# Reading a nanobody interface on an ArsC family regulator

The target is an ArsC family transcriptional regulator from Bacteroidota, possibly just one domain of it. The site combines a strand near its C-terminus, the final helix and tail, and part of an earlier helix.

Target sequence: MIVYGIKSCDTVKKSTEWLKGHKLQFEFHDYKSKGISKEKLREWTSQVSWEVLVNKKGTTWRNLDESVKNKIVDVESAVELMKEHTSLIKRPVIEDNGQIIVVGFNEKEYAEKLS

Starting nanobody: QVQLVESGGGLVQAGDSLRLSCAASGRTFSAARQGWFRQALGKEREFVAVIGGIRGKTYYTDSVKGRFTISRDNAKNTVYLQMNSLKPEDTAVYYCARKDFFIGVPYYSEGGYDYWGQGTQVTVSS

The two are predicted to dock like this:
Amino acid sequence: MIVYGIKSCDTVKKSTEWLKGHKLQFEFHDYKSKGISKEKLREWTSQVSWEVLVNKKGTTWRNLDESVKNKIVDVESAVELMKEHTSLIKRPVIEDNGQIIVVGFNEKEYAEKLS
Amino acid sequence: QVQLVESGGGLVQAGDSLRLSCAASGRTFSAARQGWFRQALGKEREFVAVIGGIRGKTYYTDSVKGRFTISRDNAKNTVYLQMNSLKPEDTAVYYCARKDFFIGVPYYSEGGYDYWGQGTQVTVSS
């Protein structure tokens, strides 16, 4: 089981603390130190809509030029954007054997899907 | 993007067994919430069974416990409902349903699911 995110993010800390409290073993993949490949992003966008994965609520999205925002219309343009700006990828993403299990943190969803 | 198709319905006699299948097209999620509901003529659609999570935990409505078994084959992207010791009161249209993410509504509620099949008729004669 692999947890993808940014270590300093409060939501990611809540997620990893929940996993440790439930004695679930995981590897952590830090977007900032390891980046992420386009191949992995394509694997994810074949499982969920790219709109599910793109974080449009943060400062990074708000600071993008409108011309850049207007180009994000499909999977490939979203993959390129997320590769360039990993802070635009929703976090955490939990993956098990290549499959996305959850996106973000919700205690009821975690309890149903992971326990 | 995900389509669910039920099969295996039909006319049987009380005491018979029947297996329903729910084939999903599109992406496979091994931890998805996948369930069965049924609607008898003139009644509201009601919860029957659910399987979910990476461990495949199951829950059943009381009237089918011990008689019905939900199972899944993630490699085939298919969910099954094995129905044993069928009774006339089991007569209904059976629907499969699925939710992949953002589970916040109880599994026994219709609002707890995003994708639905068109249904398959099960008729149990006395």
């Amino acid at each position: 089981m692999i947890v993808y995110g940014i270590k300093s993010c409060d939501t990611v800390k809540k997620s990893t603390e929940w996993l440790k409290g439930h004695k679930l073993q995981f590897e952590f993949h830090d977007y900032k130190s390891k980046g992420i490949s386009k191949e992995k992003l394509r694997e994810w966008t074949s499982q969920v809509s790219w709109e599910v994965l793109v974080n449009k609520k943060g400062t990074t999205w708000r600071n993008l030029d409108e011309s850049v925002k207007n180009k994000i219309v499909d999977v490939e343009s979203a993959v390129e954007l997320m590769k360039e700006h990993t802070s635009l990828i929703k976090r955490p993403v939990i993956e098990d054997n290549g499959q996305i299990i959850v996106v973000g943190f919700n205690e009821k969803e975690y309890a149903e899907k992971l326990s | 993007q995900v389509q669910l198709v039920e099969s295996g319905g039909g006319l049987v006699q009380a005491g018979d067994s029947l297996r329903l299948s729910c084939a999903a097209s599109g992406r496979t999620f091994s931890a998805a919430r996948q369930g069965w509901f049924r609607q008898a003529l003139g009644k509201e659609r009601e919860f029957v069974a659910v399987i979910g999570g990476i461990r495949g935990k199951t829950y059943y409505t009381d009237s089918v416990k011990g008689r019905f078994t939900i199972s899944r084959d993630n490699a085939k992207n298919t969910v099954y409902l094995q129905m044993n010791s069928l009774k006339p009161e089991d007569t209904a249209v059976y629907y499969c349903a699925r939710k992949d993410f953002f589970i916040g509504v109880p599994y026994y509620s219709e609002g707890g699911y995003d994708y639905w099949g068109q249904g398959t008729q099960v008729t149990v004669s006395s």

Nothing here is measured in a laboratory: every structure is predicted, and every effect is judged from the modelled interface. Numbering is sequential along each chain. Substitutions are always in the binder, and each candidate is built on and compared with the running best.

## F101G

Phe101 in CDR3 rests against the target's Val48, Ile100 and Val102. Would F101G leave binding unaffected?

Result: No, predicted binding drops sharply, and no reliable pose emerges. Glycine probably leaves this hydrophobic patch uncovered.

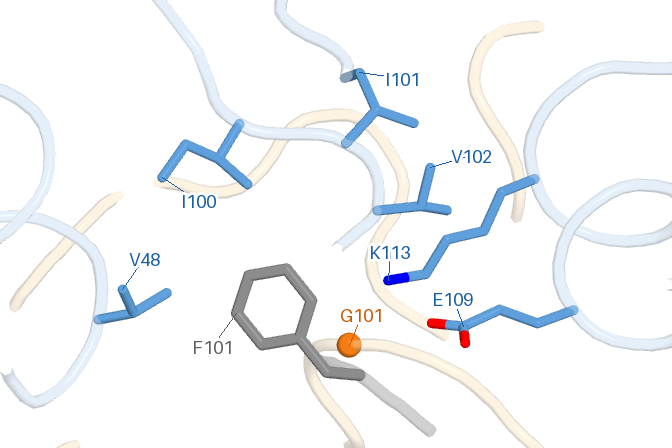
F101G laid onto the earlier pose near target Val48, Ile100 and Val102, with the old side chain gray, the new orange and target residues blue. The close-ups each come from a single predicted structure, whose polar contacts are dashed; only those that persist from model to model count as bonds in the text.

## G52M

Gly52 in CDR2 only grazes the target's Glu112. Is the complex more or less stable with G52M?

Result: More stable, in the prediction, and this becomes the running best. Met52 lies against Glu112, plausibly filling spare room, although binder Phe102 loses contact with target Val52.

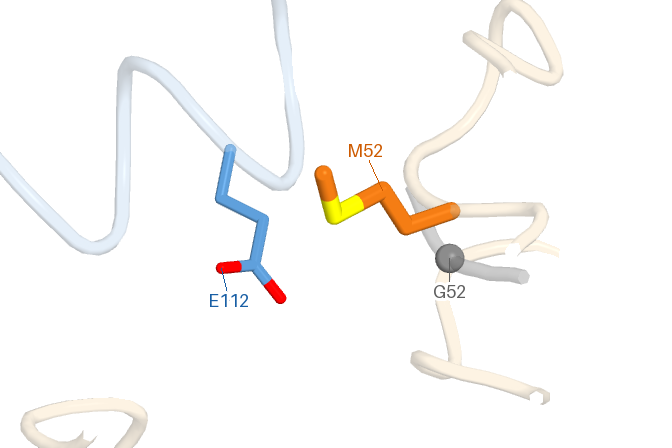
G52M beside target Glu112.

## F29W, R33E and F101E

In CDR1, Phe29 contacts target Ile100 and Ile101, while Arg33 forms a salt bridge with target Glu112. Phe101 touches target Val48. What should we expect from F29W, R33E and F101E together?

Result: Greatly diminished binding is expected, with no dependable pose. Charge repulsion at Glu112 and a carboxylate on a hydrophobic patch are both plausible causes, but neither is isolated.

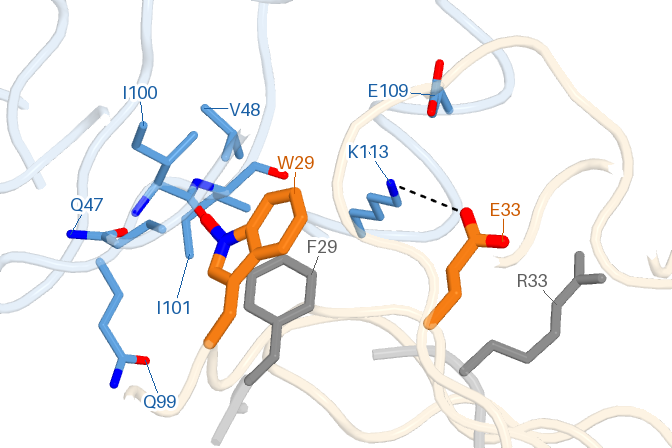
F29W and R33E, with target Val48, Ile100 and Ile101.

## F29D

Phe29 sits on the target's Ile100 and Ile101. How does F29D alone affect recognition?

Result: Predicted recognition suffers badly, and the binder's placement becomes uncertain. A small, charged side chain is probably a poor partner for two isoleucines.

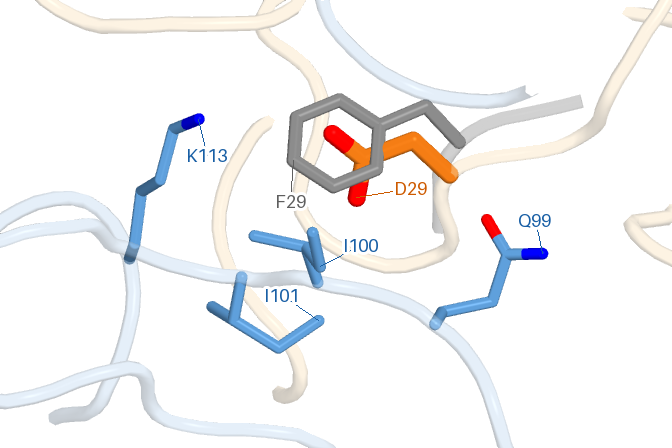
F29D near target Gln99, Ile100 and Ile101.

## D100Y

Asp100 in CDR3 makes a backbone hydrogen bond with the target's Lys113. Does D100Y help or hurt?

Result: It hurts predicted binding. Tyr100 keeps that bond, so the contacts do not explain the loss.

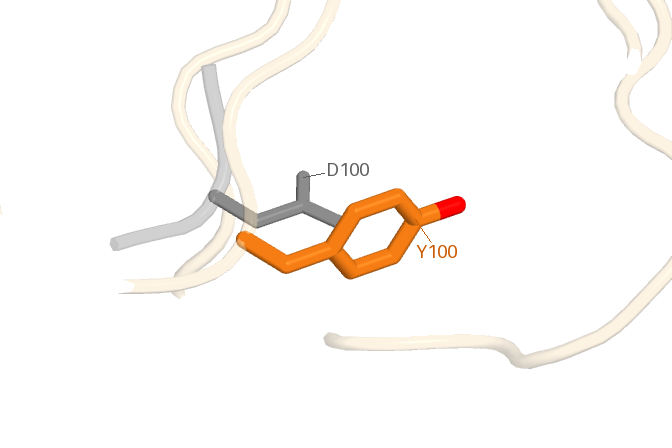
D100Y, with no target residue close enough to draw.

## G104E

Gly104 in CDR3 has no lasting contact with the target. Is complex formation favored or disfavored by G104E?

Result: Favored, by prediction, and G104E joins the running best. Glu104 lies along target Lys108 and forms a salt bridge with it, the likely source of the gain. Elsewhere, binder Ala31 trades packing on target Lys113 for a backbone hydrogen bond, and Phe102 loses its backbone bond to target Glu109.

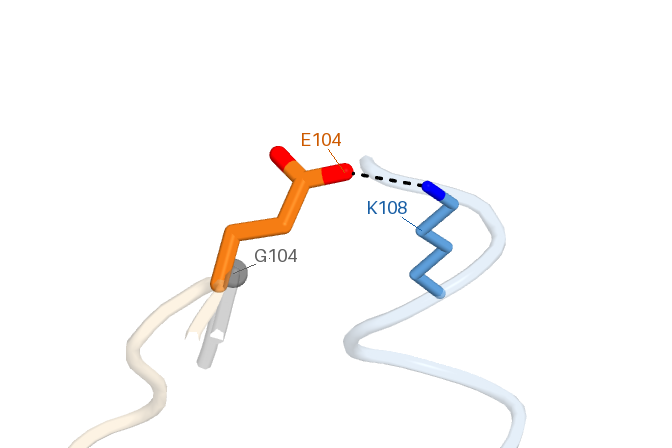
G104E beside target Lys108.

## F29G, D100R and E104Q

Phe29 now only brushes target residues Gln99 to Ile101. Asp100 bonds through the backbone to target Lys113, and Glu104 pairs with target Lys108. Would F29G, D100R and E104Q leave binding unaffected?

Result: No, modelled binding falls steeply, leaving no credible pose. Losing a ring and two negative charges at once could hurt in several ways, which cannot be separated here.

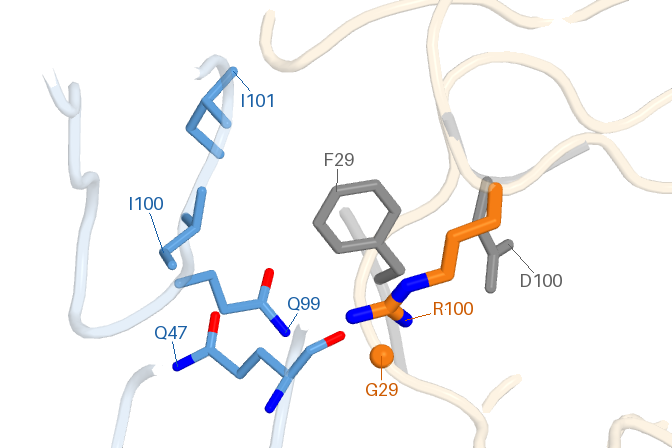
F29G and D100R laid onto the earlier pose, with target Gln99, Ile100 and Ile101.

## F29D with Glu104 present

Phe29 lightly touches the target's Gln99, Ile100 and Ile101. Is the complex more or less stable with F29D in this background?

Result: Less stable, as computed, though the loss is milder than before. Asp29 hydrogen-bonds to Gln99, which apparently does not make up for the hydrophobic ring.

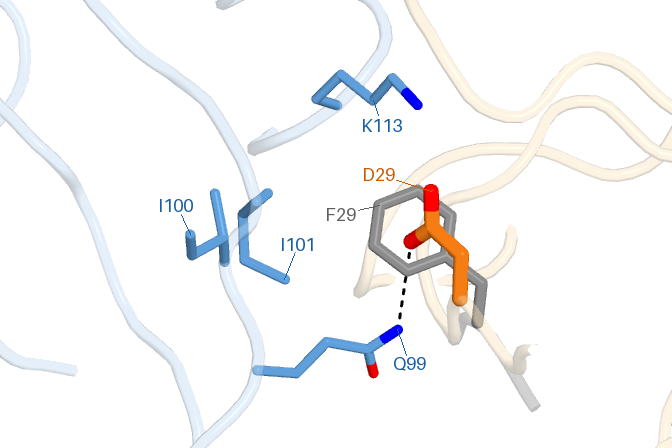
F29D with target Gln99, Ile100, Ile101 and Lys113.

## A32Q

Ala32 in CDR1 just reaches the target's Lys113. In short, what is the expected effect of A32Q?

Result: It is expected to diminish binding. Gln32 finds no steady partner. Binder Ala31 and Asp100 lose their backbone bonds to Lys113, and Arg55 leaves target Ser115. Ala31 gains packing on Lys113 and Phe102 on target Asn106, but the larger side chain seems to unsettle its neighbors.

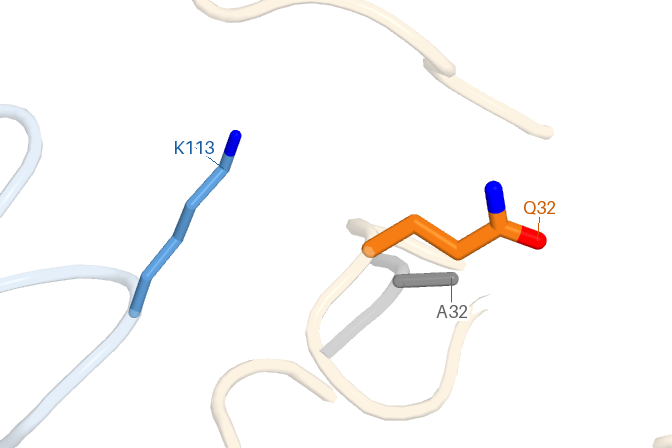
A32Q near target Lys113.

## T28N

Thr28 in CDR1 makes a backbone hydrogen bond with the target's Gln99. What does T28N do to recognition?

Result: Predicted recognition looks essentially the same, and Thr28 stays. Asn28 keeps the bond, which presumably depends little on the side chain.

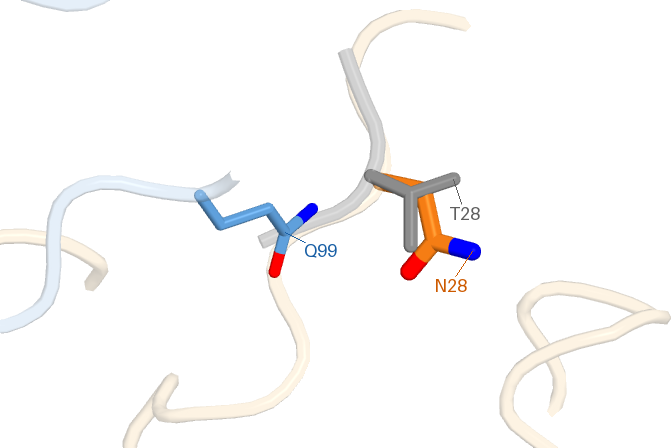
T28N beside target Gln99.

## R27E, G53L and F102D

Arg27 in CDR1 leans on target Gln47, and Gly53 in CDR2 skims target Glu112 and Lys113. Phe102 in CDR3 covers target Lys108, Glu109 and Glu112. Do R27E, G53L and F102D help or hurt?

Result: Together they hurt predicted binding severely, and no convincing pose remains. Asp102 would face two glutamates and Leu53 may be crowded, but the blame cannot be divided.

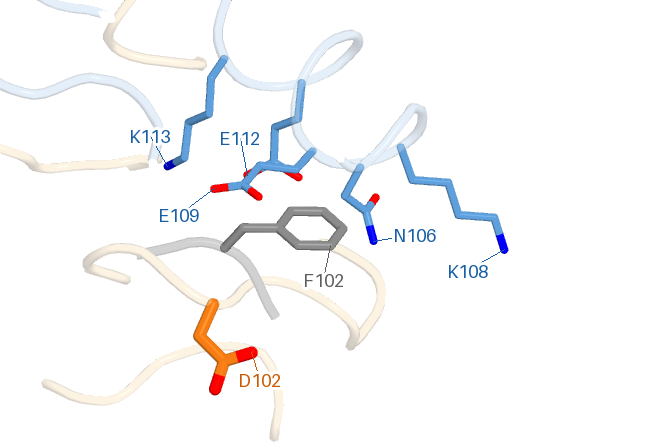
F102D laid onto the earlier pose, with target Lys108, Glu109 and Glu112.

## R27E, I54S and E104Y

Arg27 touches target Gln47, and Glu104 pairs with target Lys108. Ile54 in CDR2 nestles against target Ile101 and Leu114, with a backbone-to-backbone bond to Lys113. Do R27E, I54S and E104Y favor or disfavor complex formation?

Result: It is strongly disfavored in the model, which settles on no pose. Giving up both hydrophobic packing and a salt bridge may explain this, though no substitution is isolated.

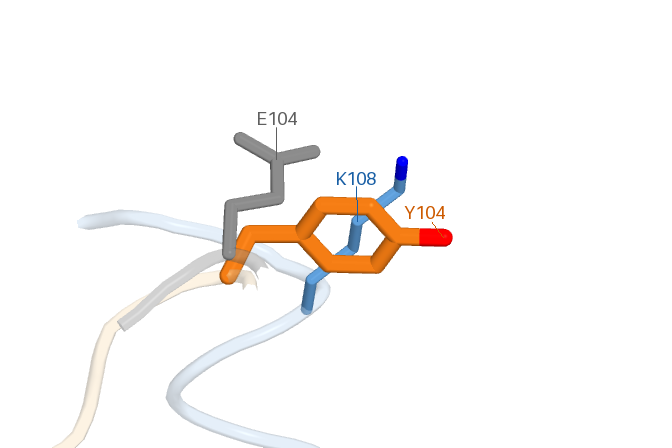
E104Y laid onto the earlier pose near target Lys108.

## K57Y

Lys57 in CDR2 hydrogen-bonds to the backbone of target Ala111 and touches target Ser115. Would K57Y leave binding unaffected?

Result: No, predicted binding drops a long way. Tyr57 holds no steady contact. A flexible, positive side chain probably suits the exposed carbonyls at the helix's end better than a rigid ring does.

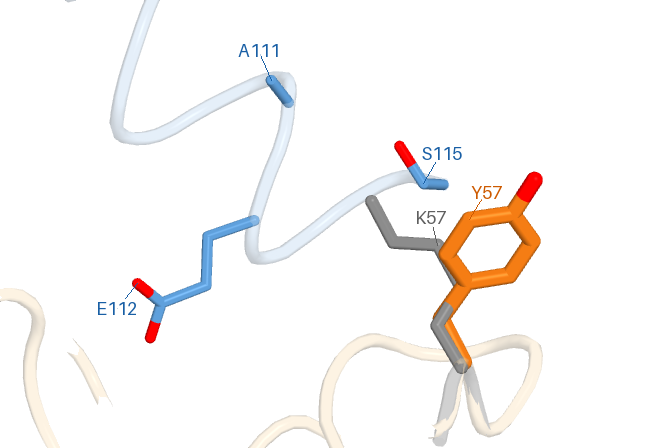
K57Y with target Ala111, Glu112 and Ser115.

## I54N

Ile54 sits against the target's Ile101 and Leu114 and shares a backbone bond with Lys113. Is the complex more or less stable with I54N?

Result: Much less stable, by prediction. Asn54 keeps those contacts and adds a hydrogen bond to target Asp96, but a polar amide likely fits the hydrophobic surface poorly. CDR1 also loses two backbone bonds to target Gln99 while gaining contacts with target Ser46 and Val48, and Arg55 leaves target Ser115.

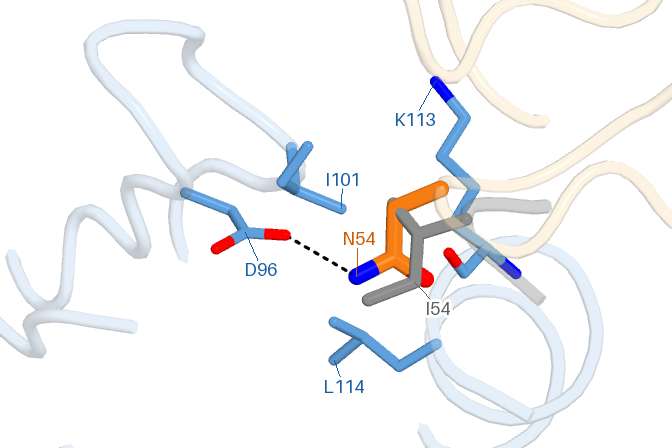
I54N among target Asp96, Ile101, Lys113 and Leu114.

## A32Y, G53R and F102Q

Ala32 grazes target Lys113, Gly53 grazes target Glu112 and Lys113, and Phe102 lies across the target's final helix. What effect do we expect from A32Y, G53R and F102Q?

Result: Binding is expected to diminish greatly, with no trustworthy pose. Crowding at the two small positions or loss of the ring could each contribute.

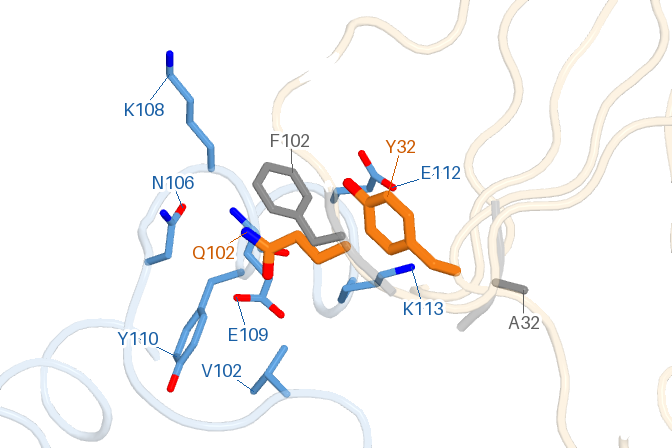
F102Q and A32Y laid onto the earlier pose, with target Lys108, Glu109, Glu112 and Lys113.

## S30Y, R55K and S109E

Ser30 in CDR1 makes hydrogen bonds, one through the backbone, with target Gln99. Arg55 in CDR2 touches target Leu24 and Ser115, while Ser109 in CDR3 has no regular partner. How do S30Y, R55K and S109E affect recognition?

Result: Predicted recognition improves, and all three enter the running best. Tyr30 packs against Gln99 instead of bonding to it, Lys55 keeps only Ser115, and the binder's Glu109 makes no steady contact. The broader surface of tyrosine may help, but no single substitution can take the credit.

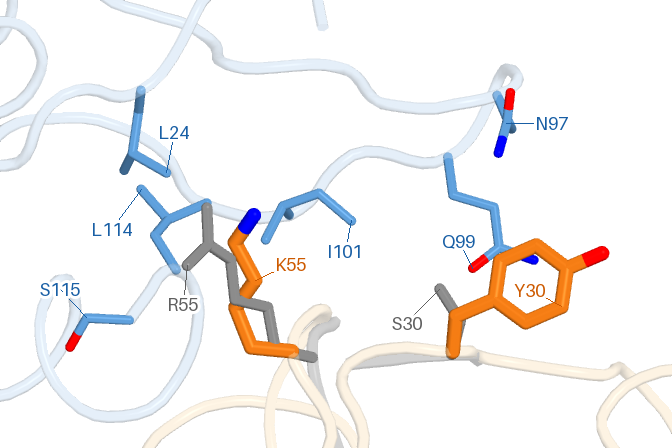
S30Y and R55K, with target Leu24, Gln99 and Ser115.

## D100E

Asp100 still makes its backbone bond with target Lys113. Does D100E help or hurt?

Result: Neither, in the prediction, so Asp100 stays. Glu100 keeps the bond, though binder Phe29 loses packing on target Ile101. Since tyrosine fared worse, this position may prefer an acidic or less bulky side chain.

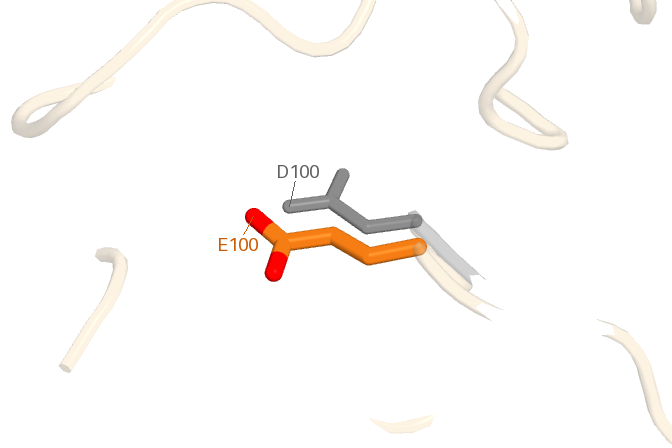
D100E, with no target residue near enough to show.

## G53A

Gly53 lightly touches the target's Glu112 and Lys113. Is complex formation favored or disfavored by G53A?

Result: Strongly disfavored, as modelled, and no reliable pose is found. Even a methyl group may be too large, or the loop may need a backbone shape that only glycine adopts easily. Either would fit the poor showing of the candidates carrying Leu53 or Arg53.

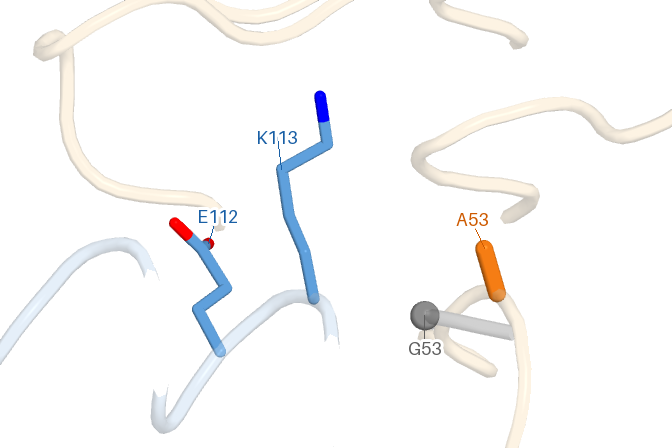
G53A near target Glu112 and Lys113.

## What this target wants from a binder

The overall best carries G52M, G104E, S30Y, R55K and S109E. Its predicted binding is far better than the starting design's, although the modelled interface is only moderately confident.

Final nanobody: QVQLVESGGGLVQAGDSLRLSCAASGRTFYAARQGWFRQALGKEREFVAVIMGIKGKTYYTDSVKGRFTISRDNAKNTVYLQMNSLKPEDTAVYYCARKDFFIEVPYYEEGGYDYWGQGTQVTVSS

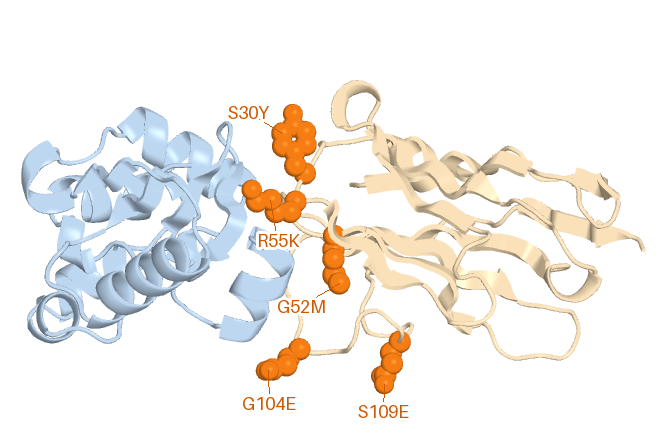
The final complex, with the target pale blue, the binder pale orange and side chains that differ from the start as orange spheres.

The predictions favor hydrophobic side chains on the target's nonpolar patches: binder Phe101 on Val48, Phe29 on Ile101, and Ile54 on Ile101 and Leu114. Along the target's final helix, they favor binder Met52 against Glu112, an acidic Glu104 opposite Lys108, and Lys57 reaching the backbone of Ala111. Binder Arg33 and Phe102 also engage that helix, but neither is tested alone.

They also favor keeping glycine at binder position 53, a small residue at 32 and an acidic one at 100, along with the backbone bonds to target Gln99 and Lys113. What they discourage is adding bulk at those three positions, replacing Lys57 with a ring, stripping away Phe101, or making positions 29 and 54 polar, even when that brings a new hydrogen bond.